# Tuning a minibinder against a DUF2249 domain

The starting design is an 81-residue helical minibinder that rests its first and third helices against a DUF2249 domain-containing protein from Aquabacterium sp.

Target sequence: MSELSTGGLLDVRHLRPHERHAVILASFDALAEGQAIEVVSDHQPVALYHQFASIRRDQFRWESVECGPQVWRVRIQRQDGSFA

Starting design: SPAEMQREYDNRQIPGAVGIFLEKAEKAKTEAELRKIADDLLAERKKKVSPEGYATAKQVLEEFFSDAVGFLRDRQAAANQ

Backbone model:
């Protein structure tokens, strides 16, 4: 198993829908370089992905871990979109 | 390929619209203002993206619209306390 558990599991299914993206972003922004959160949701996170692509472009890696139909899990890793 | 170029174009248009929506929604004071922001962005994107790109843009922007309405209502409830 990967060591993503050190970055934390974030289950947003118990949050009000309009609060979920803000909580996810706050958790992501608290990560150190190379750390990840695993987000657990009750719907496919299409809007969340595009938010990251807009406001955190080149600063994250996105990996679908579980793809429904009841539970969606995505691993979002903080990576500085740096240049060598 | 033309198909790859269209997908890349569509993929850029959706995050761009999200960014504009989030920026403008910060200043909106009414649900009607939020609706207009979302509708204007969708109308603009309908002219530029494929039907599949538009369906995705609509799904995404309607979710952010709904979130923004939720935050607006929370602020209004707090102000009335």

Binder helix 1 uses I14, P15, V18, G19 and L22 to cover the target helix bearing H50, Q51, A53 and S54. Binder helix 3 begins its contacts with V60, E63 and F64 around target A47, then runs through D67, F71 and D74 to a polar patch at target R16, H18 and E19.

All structures here are computed, and every verdict on binding is a prediction from the modelled interface, with nothing measured. Each trial is built on the best design so far, the incumbent, and compared with it.

## Helix 1 along target Q51 and S54

In trial 1, the V18L+G19A variant looks like a worse predicted binder than the starting design. Binder V18 lies against target Q51 and S54, whereas leucine touches H50 and Q51, and binder L22 loses its contact with Q51. The backbone hydrogen bond from binder position 19 to target S54 survives. Both changes add bulk, so crowding is plausible, but neither can be blamed alone.

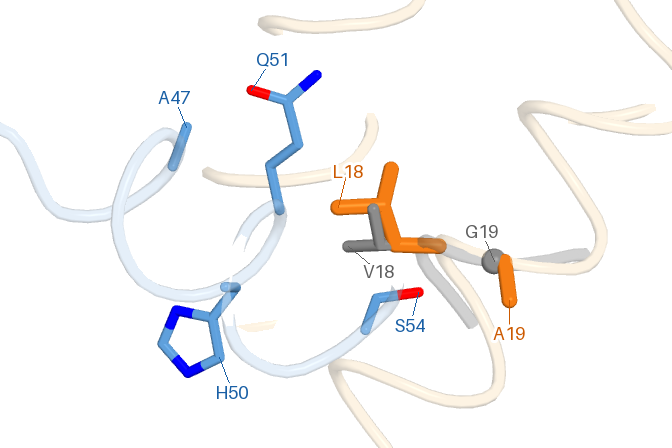
V18L+G19A near target H50, Q51 and S54, with old side chains in gray, new ones in orange and target residues in blue. Each close-up shows one of several predicted models, with close polar atoms joined by dashes; only those that persist from model to model count as bonds in the text.

## Helix 3 around target H18

Trial 2 carries E26K+F71Q, which is predicted to outperform the incumbent. Binder position 26, in helix 1, has no lasting target contact as either residue. At position 71, glutamine keeps phenylalanine's contact with target H18 and adds a hydrogen bond to its backbone, while binder D74 settles against the same histidine. An amide suits this polar patch, though the charge reversal at 26 could also contribute. Both changes are carried forward.

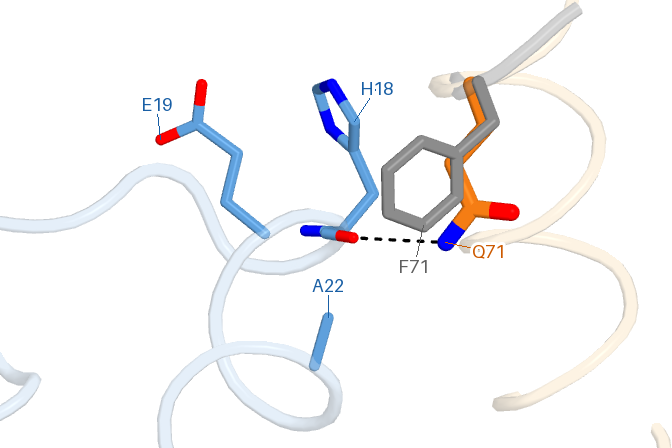
F71Q beside target H18, E19 and A22.

Trial 3 is D67E, and the change seems to hurt predicted binding badly. Binder D67 simply rests against target H18. Glutamate keeps that contact and also reaches target H21, forming a hydrogen bond. The contacts look richer and do not explain the loss, although a longer side chain may carry a charge into a spot where shedding water is costly.

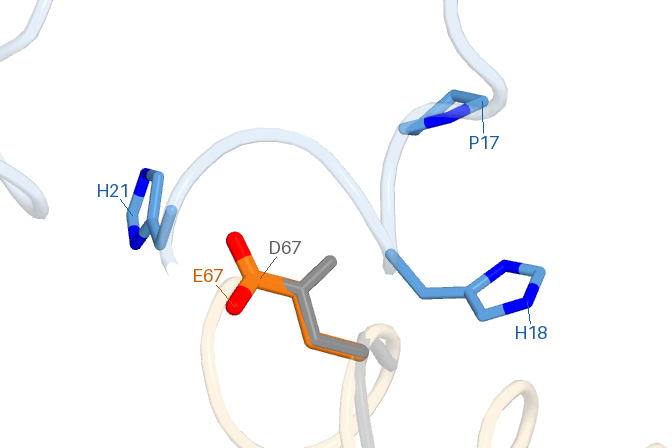
D67E among target P17, H18 and H21.

After G70S in trial 4, the binder is expected to hold the target more loosely than the incumbent does. Binder G70 only grazes target H18. Serine makes fuller contact, and binder D74 no longer lies against that histidine. My inference is that glycine leaves room for the ring, which even a small side chain starts to take away.

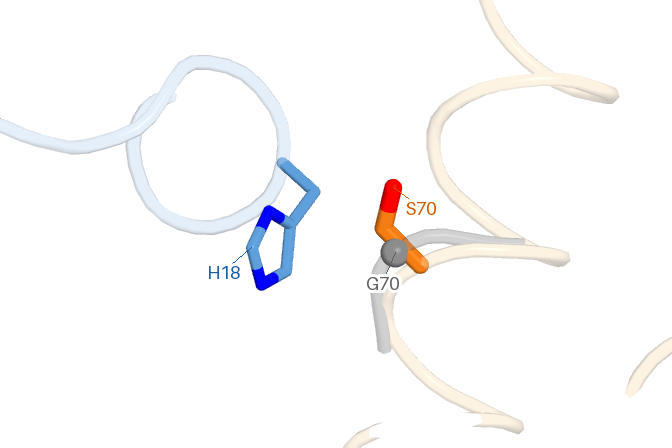
G70S next to target H18.

The Q71L variant in trial 5 looks like neither a better nor a worse predicted binder, so Q71 stays. Leucine still touches target H18 but cannot hydrogen-bond to its backbone, and binder D74 again loses its close fit against H18. Neither interaction appears essential, which is a reason not to credit the gain in trial 2 to that hydrogen bond.

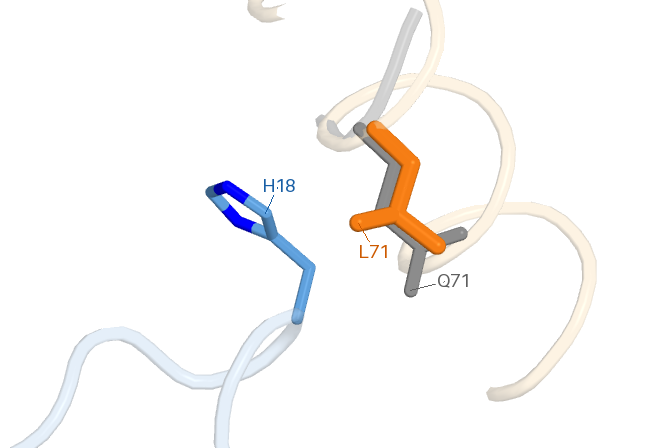
Q71L against target H18.

## Around target H50 and H43

Trial 6 carries I14S+Q59L, which falls far short of the incumbent in the prediction. Binder I14 leans on target H50, and serine gives up that contact. Binder Q59 only brushes target V46, and leucine there makes no lasting contact. Binder D74 also loosens its fit against target H18. Uncovering H50 is a reasonable suspect, but the two changes are not separated.

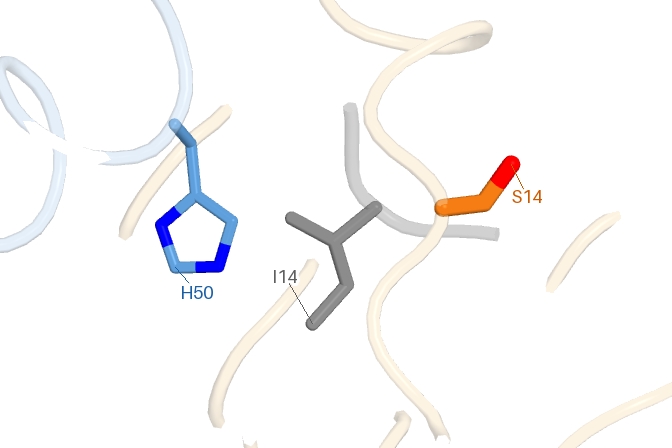
I14S near target H50.

In trial 7, E63D seems to hurt predicted binding. Binder E63 hydrogen-bonds to target H21 and H43 while lying against A47, and aspartate keeps only the A47 contact. The charge is unchanged, so the likely issue is reach: with one methylene fewer, the carboxylate stops short of the histidines.

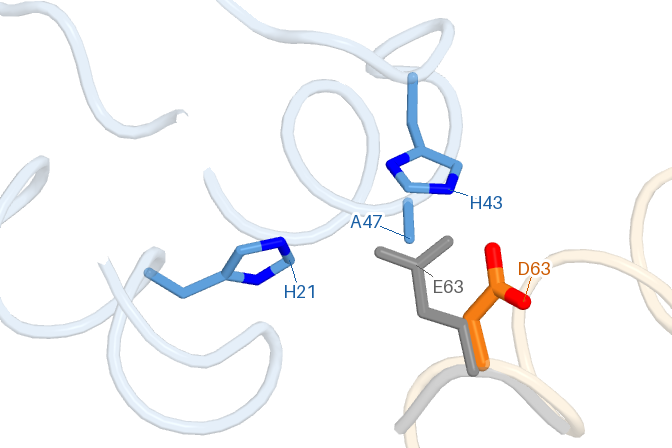
E63D with target H21, H43 and A47.

With I14T in trial 8, the binder is expected to hold on about as tightly as the incumbent, which keeps I14. Threonine is branched near the backbone like isoleucine, and it preserves the contact with target H50. Binder R12 comes near the similarly charged target R57 without an evident net cost. Position 14 apparently tolerates a smaller, more polar residue that still touches H50.

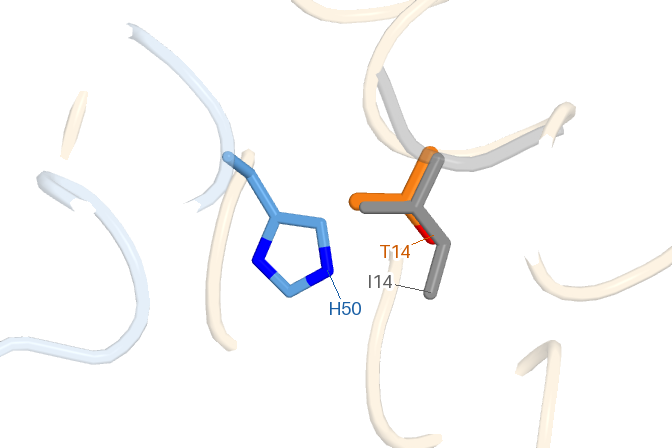
I14T against target H50.

## Beside target R16

The G70E variant in trial 9 looks like a far worse predicted binder than the incumbent. Where glycine hardly touches the target, glutamate forms a salt bridge with target R16 and both touches and hydrogen-bonds to H18. However, binder Q71 and D74 lose their hydrogen bonds to H18, and D74 loses its close fit there too. As with serine, a side chain at 70 appears to disturb its neighbours, and the larger, charged one costs more.

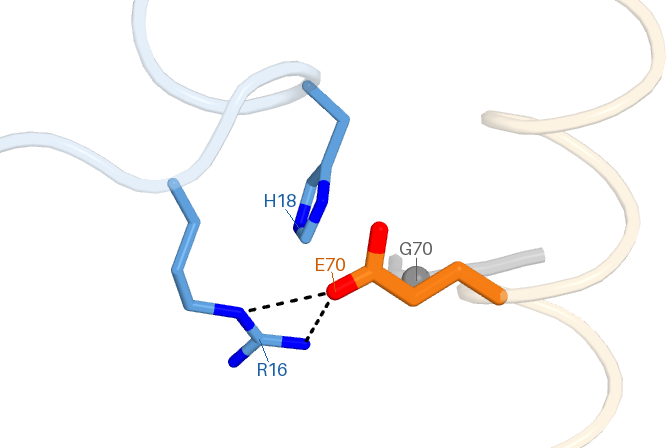
G70E beside target R16 and H18.

## Helix 1 facing target H50 to S54

Trial 10 carries V18L+Q59N, which is predicted to underperform the incumbent by a wide margin. Leucine at binder position 18 again trades target S54 for H50, and binder L22 again loses target Q51. Asparagine at 59 skims target V46 much as glutamine does, but binder V60 loses its contact with V46. The repeated pattern casts suspicion on V18L, though it is never tested alone.

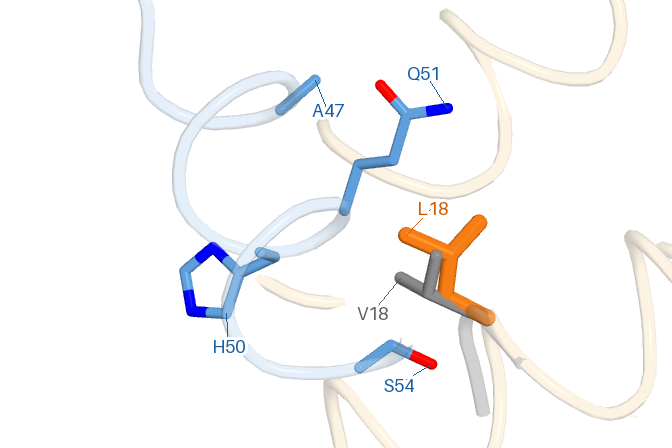
V18L among target A47, H50, Q51 and S54.

In trial 11, P15K+V18E seems to hurt predicted binding severely. In the incumbent, binder P15 sits against target H50, A53 and S54, and binder V18 against Q51 and S54. The variant cannot be placed reliably on the target, so there are no new contacts to interpret. Long, charged side chains may be hard to fit where compact, nonpolar ones sit, and either change could be responsible.

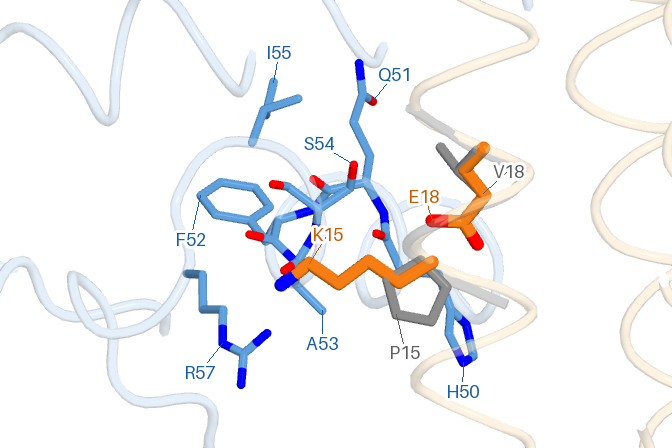
P15K+V18E laid onto the earlier design's pose, near target H50, Q51, A53, S54 and R57.

## Helix 3 from target R16 to A47

After D74S in trial 12, the modelled grip is far looser than the incumbent's. Binder D74 forms a salt bridge with target R16, and touches and hydrogen-bonds to H18. Serine retains only the hydrogen bond. It also removes a negative charge from the vicinity of target E19, so the large loss suggests that pairing with R16 is worth much more than that repulsion costs.

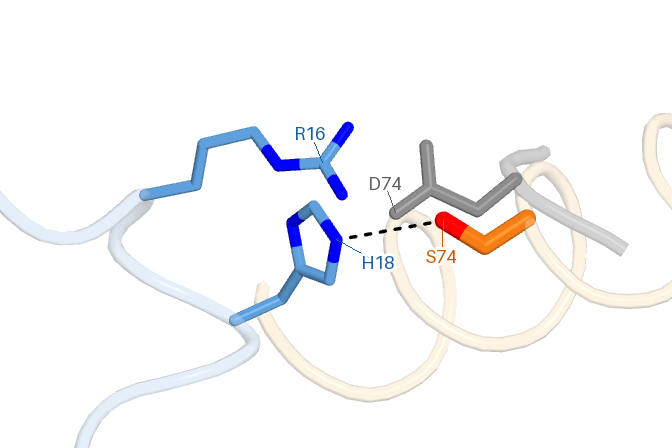
D74S near target R16 and H18.

The V60F variant in trial 13 looks like a much worse predicted binder. Binder V60 nestles among target V46, A47 and H50, whereas with phenylalanine no trustworthy binding arrangement emerges. Both residues are hydrophobic, which points to size or shape: the ring probably cannot fit in the space that valine fills.

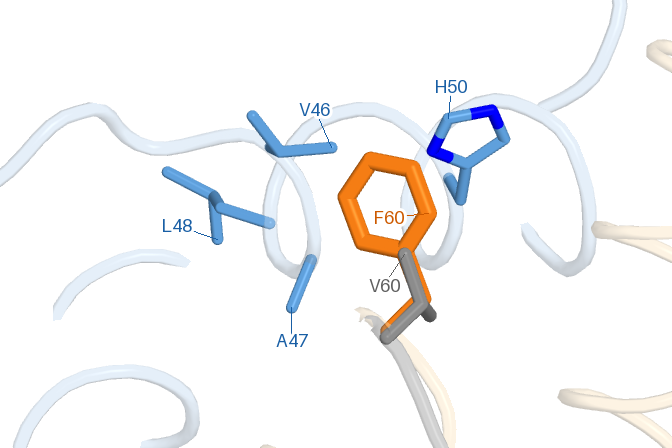
V60F laid onto the earlier design's pose, near target V46, A47 and H50.

Trial 14 carries F64H, which is predicted to outperform the incumbent. Binder F64 touches target H21, A47 and Q51. Histidine gives up H21, keeps A47 and Q51, and adds a hydrogen bond to the backbone of A47, while binder V18 gains contact with target H50. A smaller ring with a polar nitrogen seems to suit this partly polar surface, offering both a flat face and a bonding partner. F64H joins the incumbent.

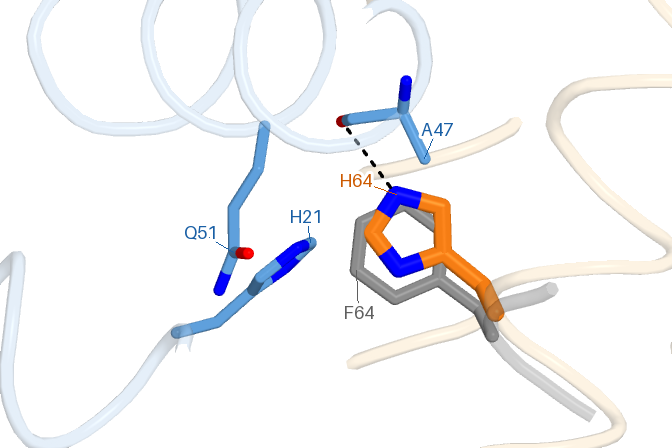
F64H with target H21, A47 and Q51.

## Helix 1 and the outlying positions

In trial 15, L22I seems to hurt predicted binding. Binder L22 touches target Q51, and so does isoleucine, so the contacts do not account for the difference. Moving the branch closer to the backbone may worsen the fit, or isoleucine may simply be less comfortable in the helix.

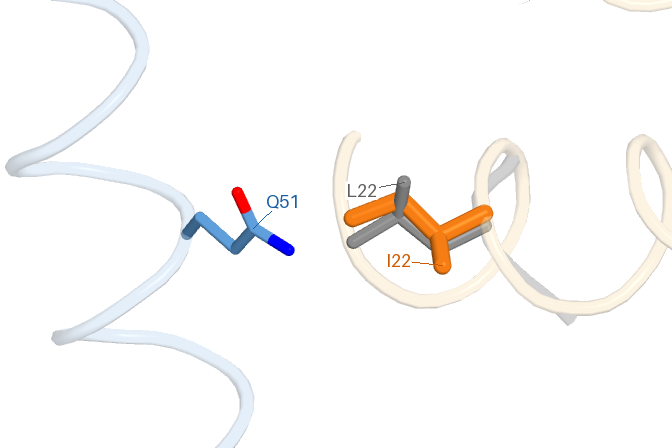
L22I beside target Q51.

With K36R in trial 16, the binder is expected to hold the target about as tightly as before, and K36 stays. This position is in binder helix 2, where neither residue makes sustained contact with the target. Little effect is what you would expect from keeping the same charge away from the interface.

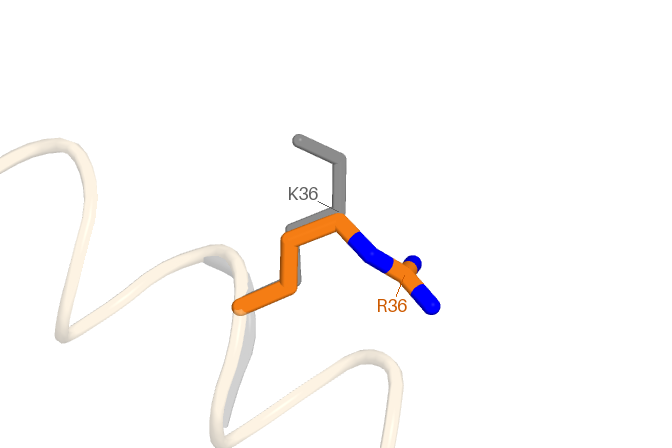
K36R, with no target residue close enough to draw.

The P15S variant in trial 17 looks like a better predicted binder than the incumbent. Binder P15 touches target H50, A53 and S54 and makes a backbone hydrogen bond to S54. Serine keeps A53, lets go of S54 and hydrogen-bonds to H50, while binder N11 comes to rest against H50 as well. A small hydroxyl side chain plausibly complements the histidine, and removing proline may also relax helix 1. P15S is carried forward.

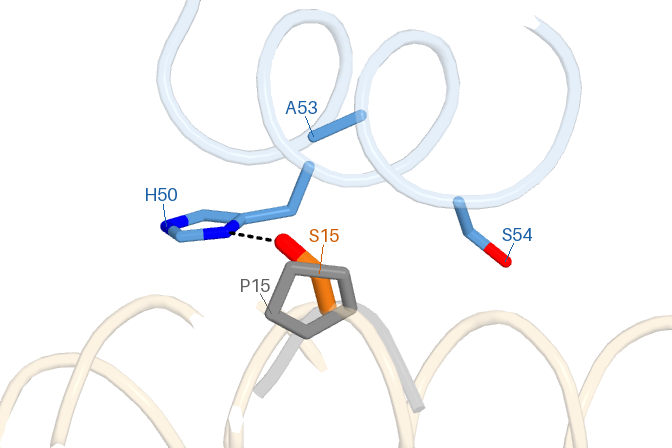
P15S with target H50, A53 and S54.

Trial 18 carries R12K+T56S, which matches the incumbent in predicted binding and is not kept. Binder R12 sits near the positive target R57, while lysine has no lasting target contact. Binder T56 grazes target V46 and H50, serine grazes only V46, and binder E63 gains closer contact with target H43. These adjustments are either minor or cancel out.

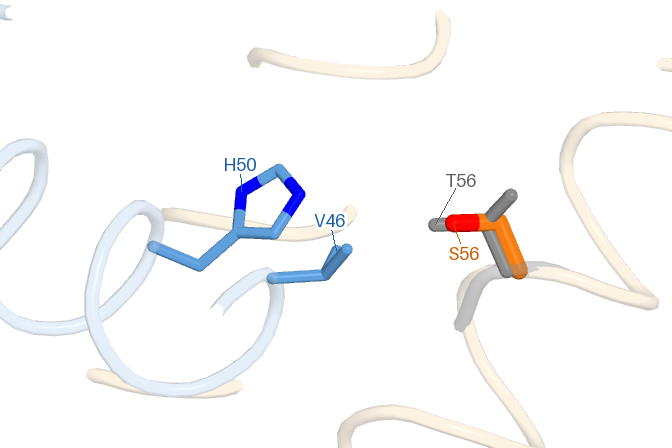
T56S near target V46 and H50.

In trial 19, G16I+D40E seems to do nothing for predicted binding, so the incumbent stands. Neither binder position 16 in helix 1 nor 40 in helix 2 engages the target, before or after. Binder S15 gains a backbone hydrogen bond to target S54, with no apparent net benefit.

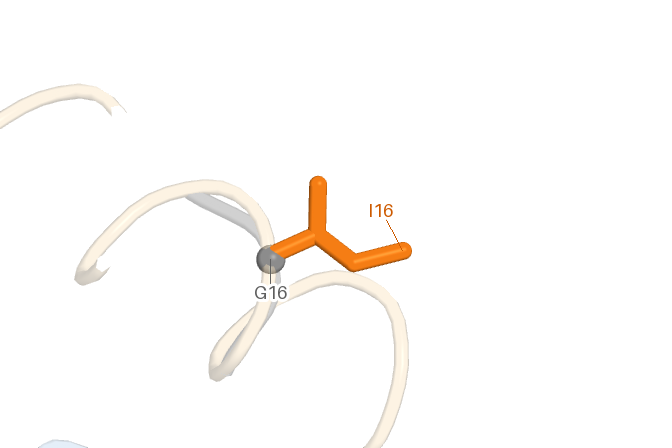
G16I, with no target residue close enough to draw.

## The whole interface

The best design combines P15S+E26K+F64H+F71Q. It is predicted to bind far better than the starting design, and its interface is modelled with confidence.

Final design: SPAEMQREYDNRQISGAVGIFLEKAKKAKTEAELRKIADDLLAERKKKVSPEGYATAKQVLEEHFSDAVGQLRDRQAAANQ

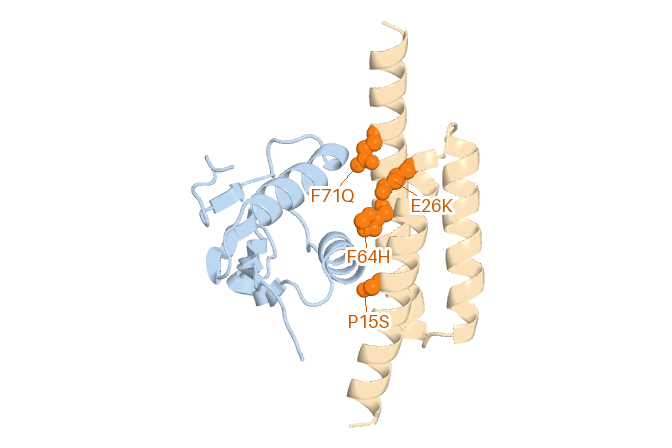
The final complex, with the target in pale blue, the binder in pale orange and side chains that differ from the start as orange spheres.

Along the target helix from V46 to S54, the predictions favor compact side chains with well-placed polar groups. Binder S15 hydrogen-bonds to target H50, and binder H64 to the backbone of A47, and each improves the prediction as a single change. Around them, the favored residues are valine at binder 60, leucine at 22 and isoleucine or threonine at 14. Binder V18 and G19 are best left small, though that evidence comes only from paired changes.

On the target's R16, H18, H21 and H43 side, the predictions favor acids of the right length: glutamate at binder 63 to reach target H43, aspartate at 67 against H18, and aspartate at 74 to pair with R16. Binder 70 does best as glycine, while 71 accepts glutamine or leucine against H18.

What the predictions disfavor is a bulky ring at binder 60, added side chains at 70, swapping aspartate and glutamate at 63 or 67, and losing the acid at 74. Long charged residues placed together at 15 and 18 also fare badly. An extra hydrogen bond or salt bridge is no guarantee on this target, so check what it does to the neighbouring contacts.